# An antibody Fv against a Bacillota pyruvate kinase, mutation by mutation

The starting design was an antibody Fv that sat across the acid-rich strands and adjoining loops of a Bacillota pyruvate kinase sequence, possibly a single domain of the protein. Nothing was measured in the lab: all structures and changes in binding described here are a model's predictions.

Target sequence: MKGIIDRFEGDIAVIELENNEFIDVNISDLPKNISTGDVIELLDGKINLCIDETKHKKQAIEDLMDELFE

Starting design: VH: QVQLVQSGAEVKKPGSSVKVSCKASGGNFSILDIHWVRQAPGQGLEWIGRINVYLDTTNYNQKFKGRATITADKSTSTAYMELSSLRSEDTAVYYCARRKGTPHSLLAYWGQGTLVTVSS VL: QIQLTQSPSSLSASVGDRVTITCSASSSVELIYWYQQKPGKAPKAWIYYTSNLDSGVPSRFSGSGSGTDYTLTISSLQPEDFATYYCQQTWENAHTFGGGTKVEIK

Backbone model:
């Protein structure tokens, strides 16, 4: 199951899951260097950063911004 | 429909332990956060702790660390709270609670409460 | 752990009164949740994100505040509003409650 880091509230990360549920996760239980908008995956009792999918979303935003300012 | 159904009232002696159950229905238990809150007679709400069922990780109020143990069983969709070394001041109604599927962490669903009486 | 101190611990008021309840945090939090509880019942979700009313909460309720100091206000107290109100913070891993404010009939 995939999700996106919605925001941080102190020591808590709020995650929106693809089933439209929201969960609270201790930041200490997440991969290091997690930021708002990062794509994560719930798999095998772990939470992993989806590096390729996160990069794809960030690159698509940068491409859109470049198009808007050309 | 979301429901949290708790185990029945218990009478315990000082120094013993109690284990309260909370069966959840309606939703995906394996990804839930289940919170435990107690209320002594005539007193306020006291947060005991929570479990993230997916990660099997817990957080505890410092007051209960070392005495409270929160667990979950995915196969029965049931969370548990065990409190050891009971004292008379542990007499309270014990609630389980969870958030609804909104961005905020407001505890919207509460069990019916379990009265635990500690007396000699 | 962040401690929440509610004031007053109890108050007596008449129907139609304006009631203000405070919640003070031992260190800065970004937001506060509020709950209403009537005797013999589980708490009810009431206010989220400091100022947003949960579904079904009457518009006479409002919340405000920032940093360490938060309030819940009832503009014109009604018979059904006699209850105990609790604040809660979720800023850290321990999700502590305030001690509660009991609103009683004068």
């Amino acid at each position: 199951m995939k999700g996106i880091i919605d925001r941080f509230e102190g020591d808590i990360a709020v995650i929106e899951l693809e089933n439209n549920e929201f969960i609270d996760v201790n930041i200490s239980d997440l991969p290091k260097n997690i930021s708002t908008g990062d794509v994560i995956e719930l798999l095998d009792g772990k939470i992993n950063l989806c590096i390729d999918e996160t990069k794809h979303k960030k690159q698509a935003i940068e491409d859109l911004m470049d198009e808007l300012f050309e | 429909q979301v429901q949290l159904v708790q185990s029945g009232a218990e009478v315990k002696k000082p120094g013993s332990s109690v284990k309260v159950s909370c069966k959840a229905s309606g939703g995906n238990f394996s990804i839930l956060d289940i919170h435990w809150v107690r209320q002594a007679p005539g007193q306020g709400l006291e947060w005991i702790g929570r479990i993230n069922v997916y990660l099997d990780t817990t957080n505890y109020n410092q007051k209960f660390k070392g005495r409270a143990t929160i667990t979950a069983d995915k196969s029965t969709s049931t969370a548990y709270m065990e409190l050891s070394s009971l004292r008379s001041e542990d007499t309270a109604v014990y609630y389980c609670a969870r958030r609804k599927g909104t961005p905020h962490s407001l505890l919207a669903y509460w069990g019916q409460g379990t009265l635990v009486t500690v007396s000699s | 752990q962040i401690q929440l101190t509610q004031s007053p611990s109890s108050l007596s008021a008449s129907v139609g009164d304006r009631v203000t309840i405070t919640c003070s945090a031992s260190s800065s939090v970004e937001l506060i949740y509020w709950y209403q509880q009537k005797p013999g019942k589980a708490p009810k979700a009431w206010i989220y994100y400091t100022s947003n009313l949960d579904s079904g909460v009457p518009s006479r309720f409002s919340g405000s505040g920032s940093g360490t100091d938060y309030t819940l206000t009832i503009s014109s107290l009604q018979p059904e509003d006699f209850a105990t109100y609790y604040c809660q913070q979720t800023w850290e891993n321990a999700h502590t409650f305030g001690g509660g404010t009991k609103v009683e009939i004068k």

Numbering is sequential along each chain. Binder residues carry a VH or VL prefix, and all others belong to the target.

At the centre, target Asp24 formed a salt bridge with VH Arg99 and a hydrogen bond with VH Ser105, while VH Asp33 and VH Arg50 bonded to its backbone. To one side, VH Tyr54 and VH Leu55 of CDR-H2 lay against the patch around Ile47. VH Pro103 of CDR-H3 rested on Phe22, and the light chain met the stretch from Arg7 to Asp11. This design was the first baseline, meaning the best so far, on which a round was built and against which it was judged.

## Round 1: VH L55G and VH R99K

VH Leu55 lay against Asp29 and Ile47, while VH Arg99 leaned on Phe22 and paired with Asp24. With glycine and lysine in their places, computed binding went down. The variant could not be placed reliably on the target. Lost hydrophobic contact or a weakened charge pair could have been responsible, and this round could not separate them.

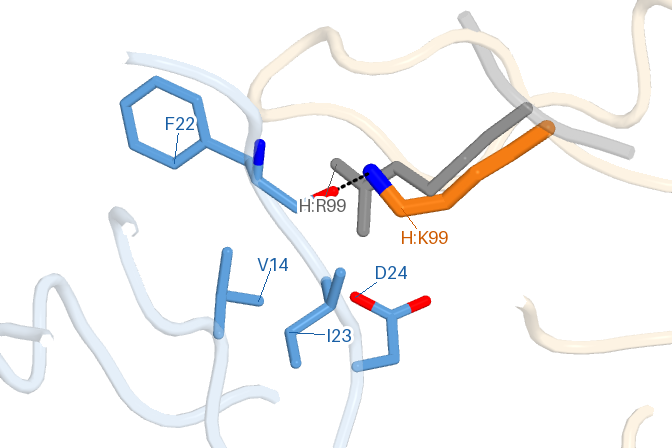
VH R99K, with the old side chain in gray, the new one in orange, and target Val14, Phe22, Ile23 and Asp24 in blue. Only one of the repeated predictions is pictured each time, with dashes for its possible hydrogen bonds; the discussion ignores those that don't recur across predictions.

## Round 2: VH R50E

VH Arg50 hydrogen-bonded to Asn26 and the Asp24 backbone. Reversing its charge left computed binding about the same, and the baseline stood. The glutamate only grazed Asn26 and some neighbouring hydrogen bonds disappeared, but added packing by VH Tyr54 and VH Arg99 may have compensated.

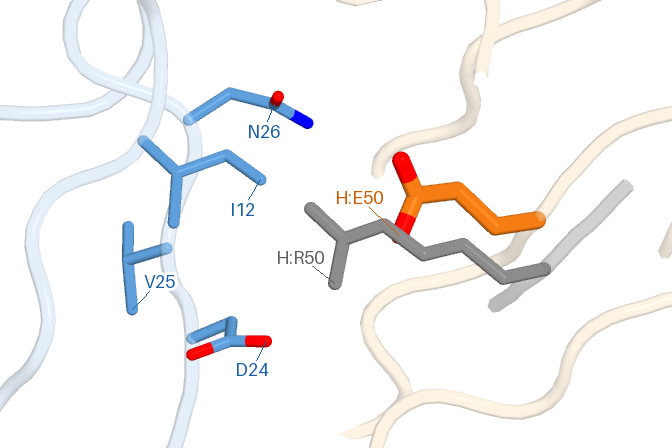
VH R50E beside target Ile12, Asp24, Val25 and Asn26.

## Round 3: VH P103I

VH Pro103 rested on Phe22, with its backbone bonded to Arg7. Isoleucine here made a poorer predicted binder, with no dependable binding geometry. Since both residues are nonpolar, the proline's value probably lay in its compact ring and the shape it imposed on CDR-H3.

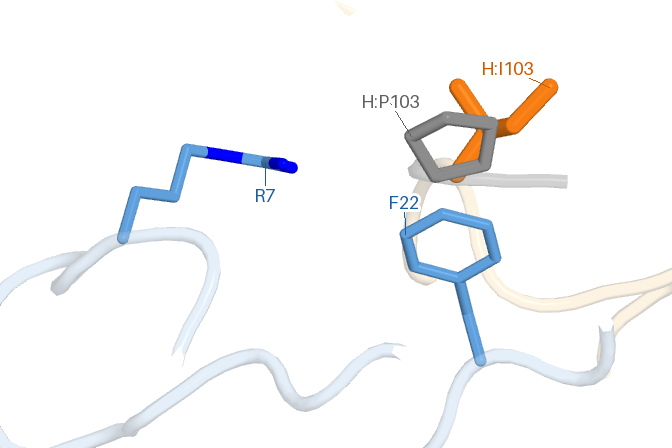
VH P103I, laid onto the baseline's pose, with target Arg7 and Phe22.

## Round 4: VH D33H and VH R98H

VH Asp33 bonded to the backbone of Asp24 while sitting near its negative charge, and VH Arg98 just reached Edge residue Glu21. Changing both to histidine was computed to be unfavorable. The complex was too uncertain to read contacts from. A ring may have crowded Asp24, or losing the arginine may have unsettled the base of CDR-H3.

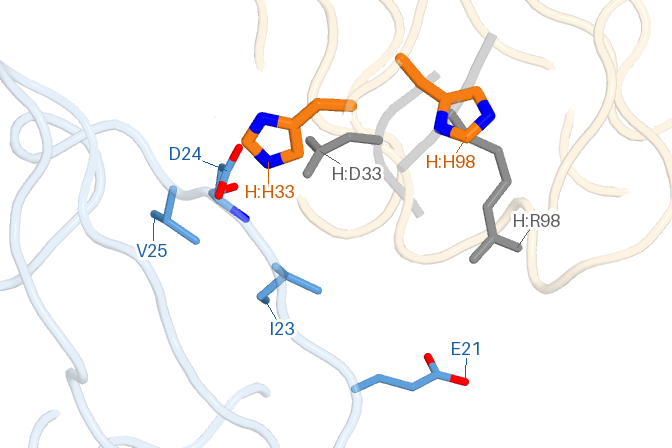
VH D33H and VH R98H with target Glu21, Ile23, Asp24 and Val25.

## Round 5: VH Y54F

VH Tyr54 nestled against Leu42, Gly45, Lys46 and Ile47 and hydrogen-bonded to the backbones of Leu43, Gly45 and Lys46. Removing its hydroxyl hardly moved computed binding, and the mutation was not kept. Phenylalanine occupied much the same site without those bonds, suggesting that ring packing mattered more. A hydroxyl gives up water to bond at an interface, so its net contribution can be small.

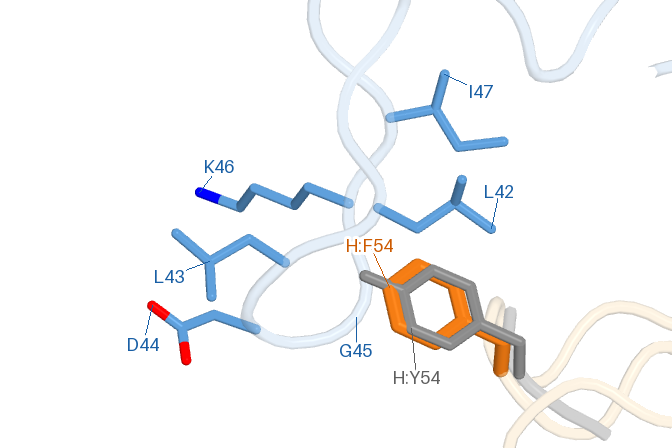
VH Y54F against the target segment from Leu42 to Ile47.

## Round 6: VL Y33F

VL Tyr33 made only glancing contact with Glu9. Phenylalanine was computed to be neutral, so the tyrosine stayed. The new ring had no persistent contact with the target, but there had apparently been little to lose.

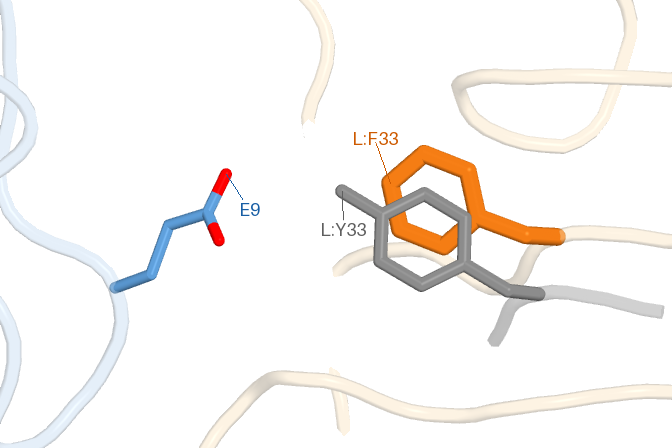
VL Y33F near target Glu9.

## Round 7: VH G101N and VL H95W

VH Gly101 skimmed Asn20, Glu21 and Phe22, and VL His95 brushed Ile12. When they became asparagine and tryptophan, computed binding went up, and both mutations entered the baseline.

VH Asn101 now packed against Glu21 and VL Trp95 against Asp24. Elsewhere, VH Ile31 reached Leu17, VH Arg99 pressed on Asp24, and VL Tyr33 bonded to Glu9. Larger side chains plausibly filled loose parts of the interface, though neither mutation could be credited alone.

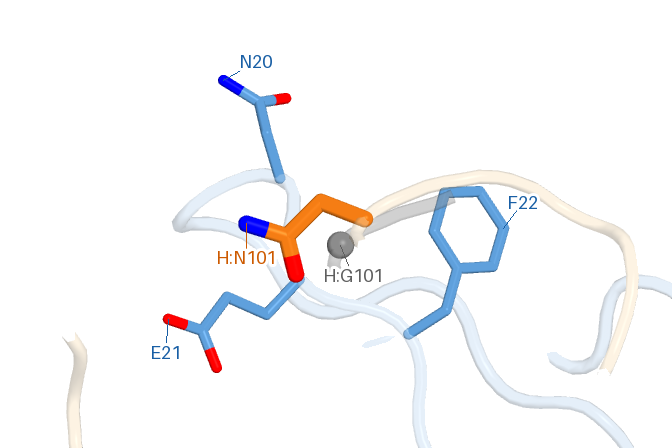
VH G101N alongside target Asn20, Glu21 and Phe22.

## Round 8: VH S105L

VH Ser105 offered a hydrogen bond to Asp24. The leucine variant was a better predicted binder and became the baseline.

Leucine gave up that bond but spanned Glu9, Ile12 and Asp24. Around it, VH Arg50 traded its bond to Asn26 for a salt bridge with Asp24, and VH Asn52 found the Asp24 backbone. Even on this acidic face, Ile12 and the methylene groups of the acids offered nonpolar surface, and covering it was probably worth more than the serine's bond.

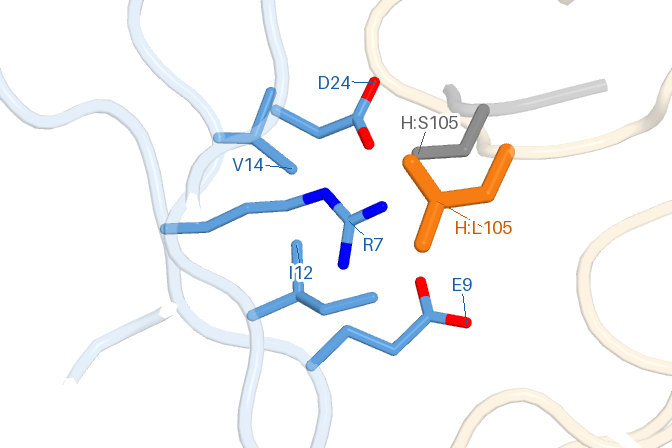
VH S105L among target Arg7, Glu9, Ile12, Val14 and Asp24.

## Round 9: VH N52Q and VL L31P

VH Asn52 bonded to the Asp24 backbone, and VL Leu31 lay against Glu9. Substituting glutamine and proline made no clear difference to computed binding, and neither was retained. The glutamine exchanged its bond for packing on Val25, while the proline still met Glu9. New bonds from VH Arg50 to Asn26 and from the VL Glu92 backbone to Asp11 may have balanced the loss.

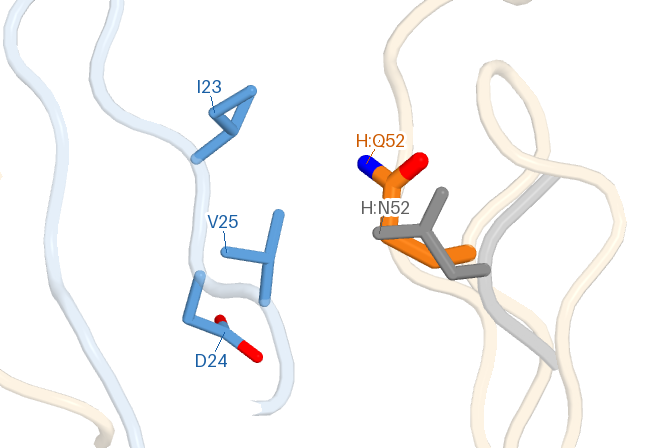
VH N52Q next to target Ile23, Asp24 and Val25.

## Round 10: VH L105Y

VH Leu105 covered Glu9, Ile12 and Asp24. Tyrosine in its place was computed to be unfavorable. The ring still touched both acids but missed Ile12. VH Arg50 also lost its salt bridge and VH Arg99 its bond to the Phe22 backbone, although VH Arg98 gained a salt bridge with Glu21. The site seemed to suit a branched aliphatic group better than a long, flat ring.

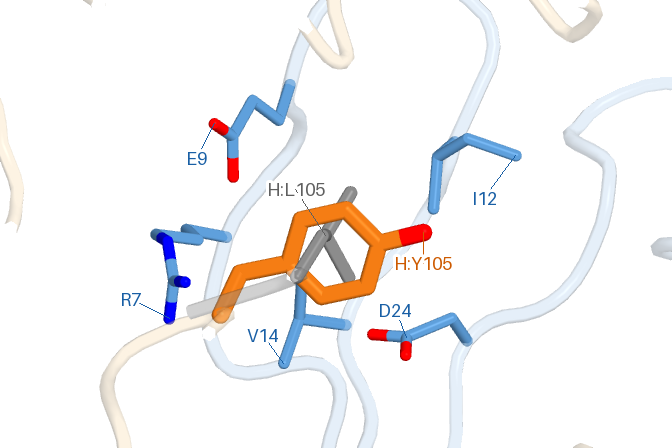
VH L105Y with target Arg7, Glu9, Ile12, Val14 and Asp24.

## Round 11: VH H104P

VH His104 had only marginal contact with Arg7. On mutation to proline, computed binding went down. The proline made no lasting contact and the Fv shifted, pulling VH Asn101 off Asn20 and Glu21 and breaking the salt bridge from VH Arg50 to Asp24. Proline restricts the backbone and removes its amide hydrogen, which likely distorted the loop.

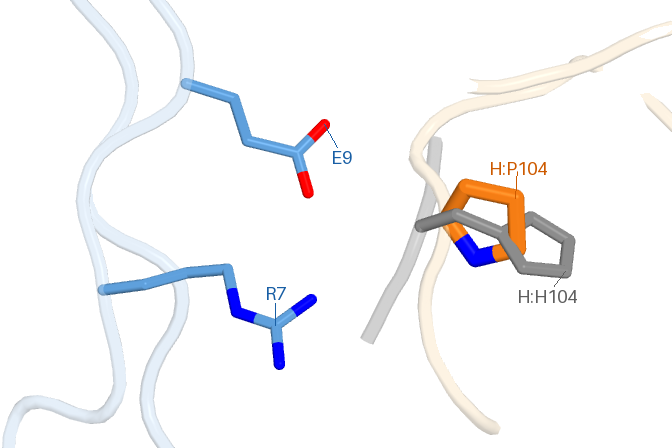
VH H104P near target Arg7 and Glu9.

## Round 12: VH L55R

By now VH Leu55 touched Lys46 as well as Asp29 and Ile47. Arginine produced a far poorer predicted binder, for which no reliable complex emerged. Despite the nearby Asp29, a long charged side chain probably fitted badly against Ile47 and beside Lys46. A need for hydrophobic packing here would also fit the glycine result in round 1.

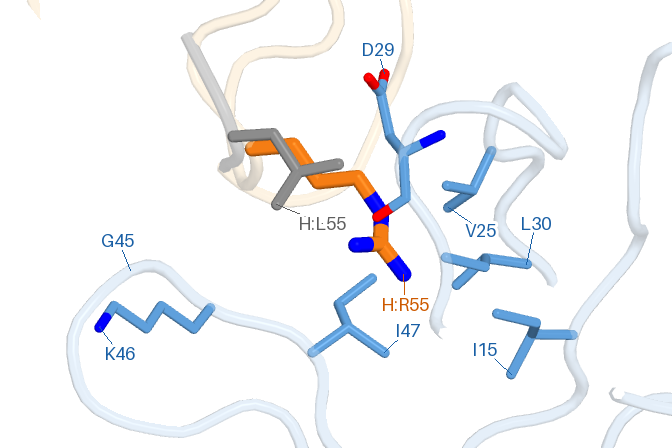
VH L55R, laid onto the baseline's pose, with target residues including Val25, Asp29, Lys46 and Ile47.

## Round 13: VH D33T

VH Asp33 no longer bonded to the Asp24 backbone in this baseline, but the two carboxylates remained close. The change to threonine was computed to be favorable and was carried forward.

Threonine hydrogen-bonded to both the backbone and the side chain of Asp24, while VH Arg50 let go of that residue and settled on Ile12. The likely gain was replacing charge repulsion with a small, neutral donor. Histidine had also removed the acid in round 4, but it was bulkier and came with another mutation.

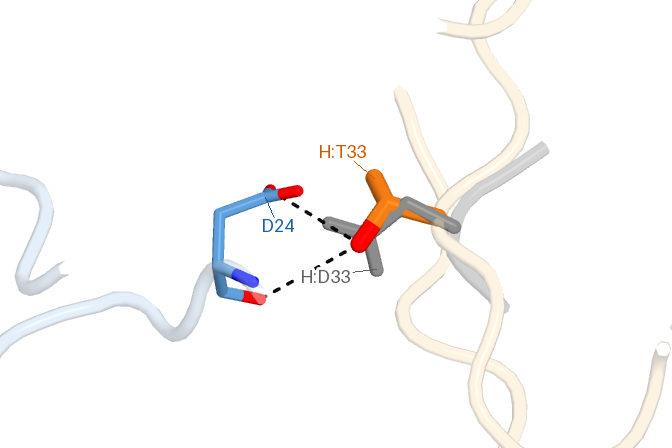
VH D33T facing target Asp24.

## Round 14: VH T57L and VL Y49R

VH Thr57 touched and hydrogen-bonded to Asp29, and VL Tyr49 did the same with Arg7. Leucine and arginine, respectively, sent computed binding down. The leucine kept contact with Asp29 but could not bond to it, and the arginine set a positive charge beside Arg7. VH Tyr54 also slipped off Ile47, and VH Leu55 off Asp29. Repulsion, a loosened CDR-H2, or both could explain the result.

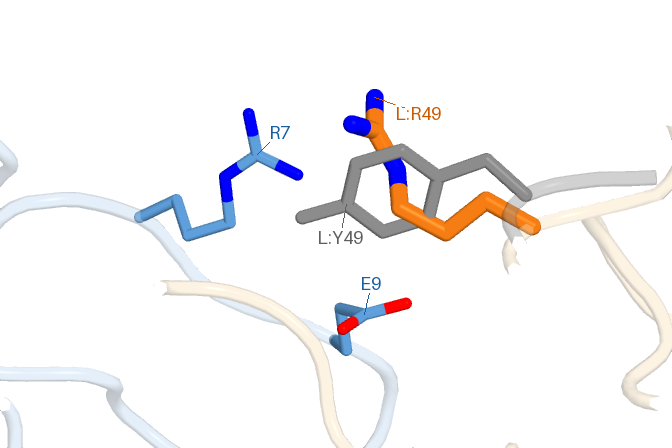
VL Y49R beside target Arg7 and Glu9.

## Round 15: VL Y33S

VL Tyr33 now both packed against Glu9 and hydrogen-bonded to it. Computed binding held level with serine, and the baseline was unchanged. The short side chain had no stable contact with the target, and VH Arg50 left Ile12, so these interactions appeared to contribute little.

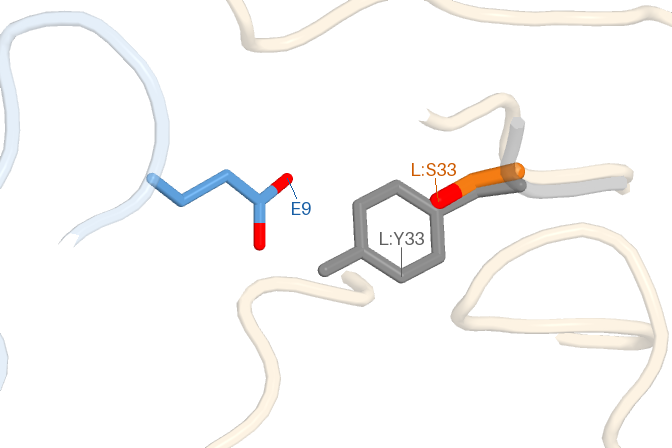
VL Y33S with target Glu9.

## Round 16: VH R50Q and VH L105D

VH Arg50 and VH Leu105 both lay on Ile12, the leucine also touching Glu9 and Asp24. With glutamine and aspartate there, computed binding went down sharply, leaving no trustworthy picture of the complex. The aspartate was the likelier cause, since it would put a negative charge between two acids and VH Arg50 had tolerated replacement earlier. It was not tested alone, however.

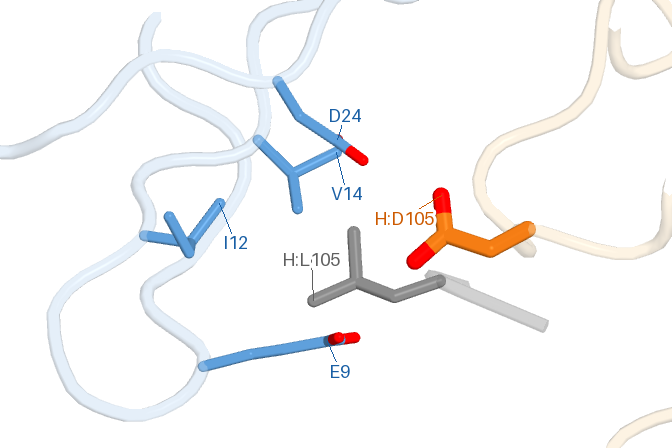
VH L105D among target Glu9, Ile12, Val14 and Asp24.

## Round 17: VH R99K and VL Y49G

VH Arg99 lay along Phe22 and Ile23, bonded to the Phe22 backbone and paired with Asp24, while VL Tyr49 engaged Arg7. The variant with lysine and glycine was about as good a predicted binder as the baseline and was not adopted.

Lysine lost the salt bridge but kept the backbone bond and packed against Ile23 and Asp24. Glycine lost hold of Arg7, and VH Arg50 regained Asn26. This tolerance pointed toward VH L55G as the problem in round 1, and away from simple loss of the tyrosine in round 14, though the accompanying mutations differed.

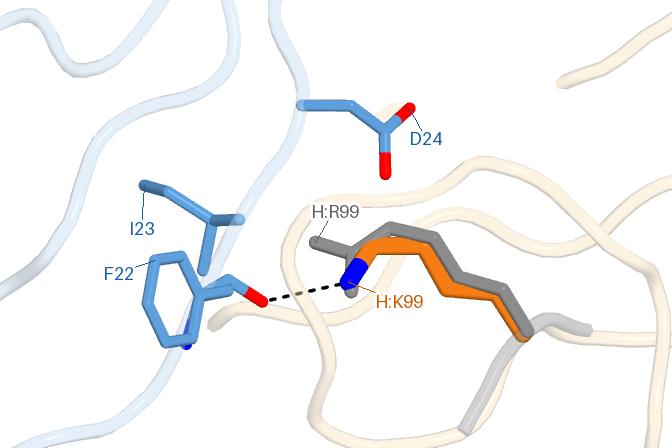
VH R99K along target Phe22, Ile23 and Asp24.

## Round 18: VL L31Y

VL Leu31 rested against Glu9. Tyrosine left computed binding essentially unchanged, so the leucine remained. The ring met the same glutamate, and VH Arg50 bonded to Asn26. With leucine, proline and tyrosine all reaching Glu9, the position seemed undemanding about shape.

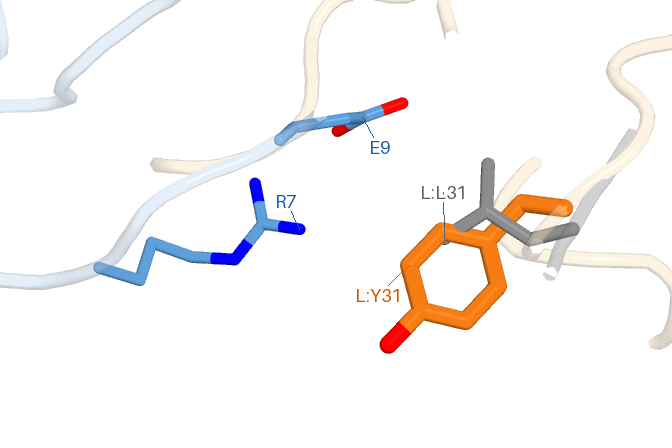
VL L31Y near target Arg7 and Glu9.

## The resulting design and what the target wants

The best design was the baseline from round 13, carrying VH D33T, VH G101N, VH S105L and VL H95W. It was a far better predicted binder than the start, with a confidently modelled interface. In it, VH Asn101 also bonded to the backbones of Asn20 and Phe22, and VL Trp95 lay on Ile12.

Final design: VH: QVQLVQSGAEVKKPGSSVKVSCKASGGNFSILTIHWVRQAPGQGLEWIGRINVYLDTTNYNQKFKGRATITADKSTSTAYMELSSLRSEDTAVYYCARRKNTPHLLLAYWGQGTLVTVSS VL: QIQLTQSPSSLSASVGDRVTITCSASSSVELIYWYQQKPGKAPKAWIYYTSNLDSGVPSRFSGSGSGTDYTLTISSLQPEDFATYYCQQTWENAWTFGGGTKVEIK

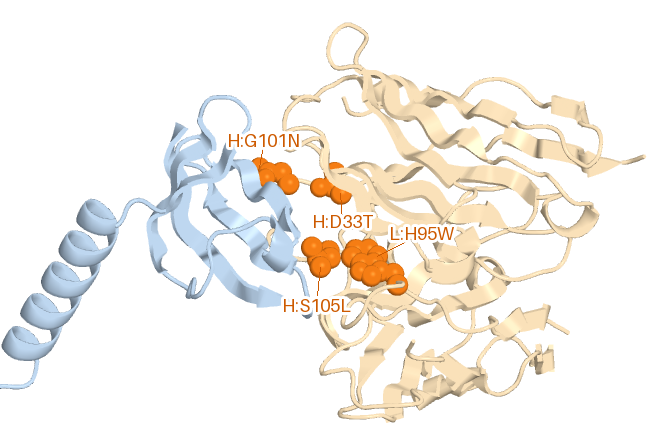
The whole final complex, with the target in pale blue, the binder in pale orange, and side chains that differ from the start as orange spheres.

The predictions favored a binder centred on Asp24 and the strand leading to it. That meant a small, neutral hydrogen-bond donor at VH 33, a long basic side chain at VH 99, and leucine at VH 105 to cover Ile12 between the acids. Asparagine at VH 101 and tryptophan at VL 95 were favored as a pair. On the flanks, the predictions supported keeping leucine at VH 55 against Ile47, an aromatic ring at VH 54, and proline at VH 103 on Phe22. VH 50, VL 31 and VL 33 were more forgiving.

The choices to avoid, by the same predictions, were arginine at VH 55, tyrosine at VH 105, an acid at VH 33, and removing or adding proline at VH 103 and VH 104, respectively. Paired mutations also cast doubt on glycine at VH 55, aspartate at VH 105, and a positive charge at VL 49 facing Arg7. Acidic as this surface was, computed binding appeared to depend more on close packing and keeping like charges apart than on any single salt bridge.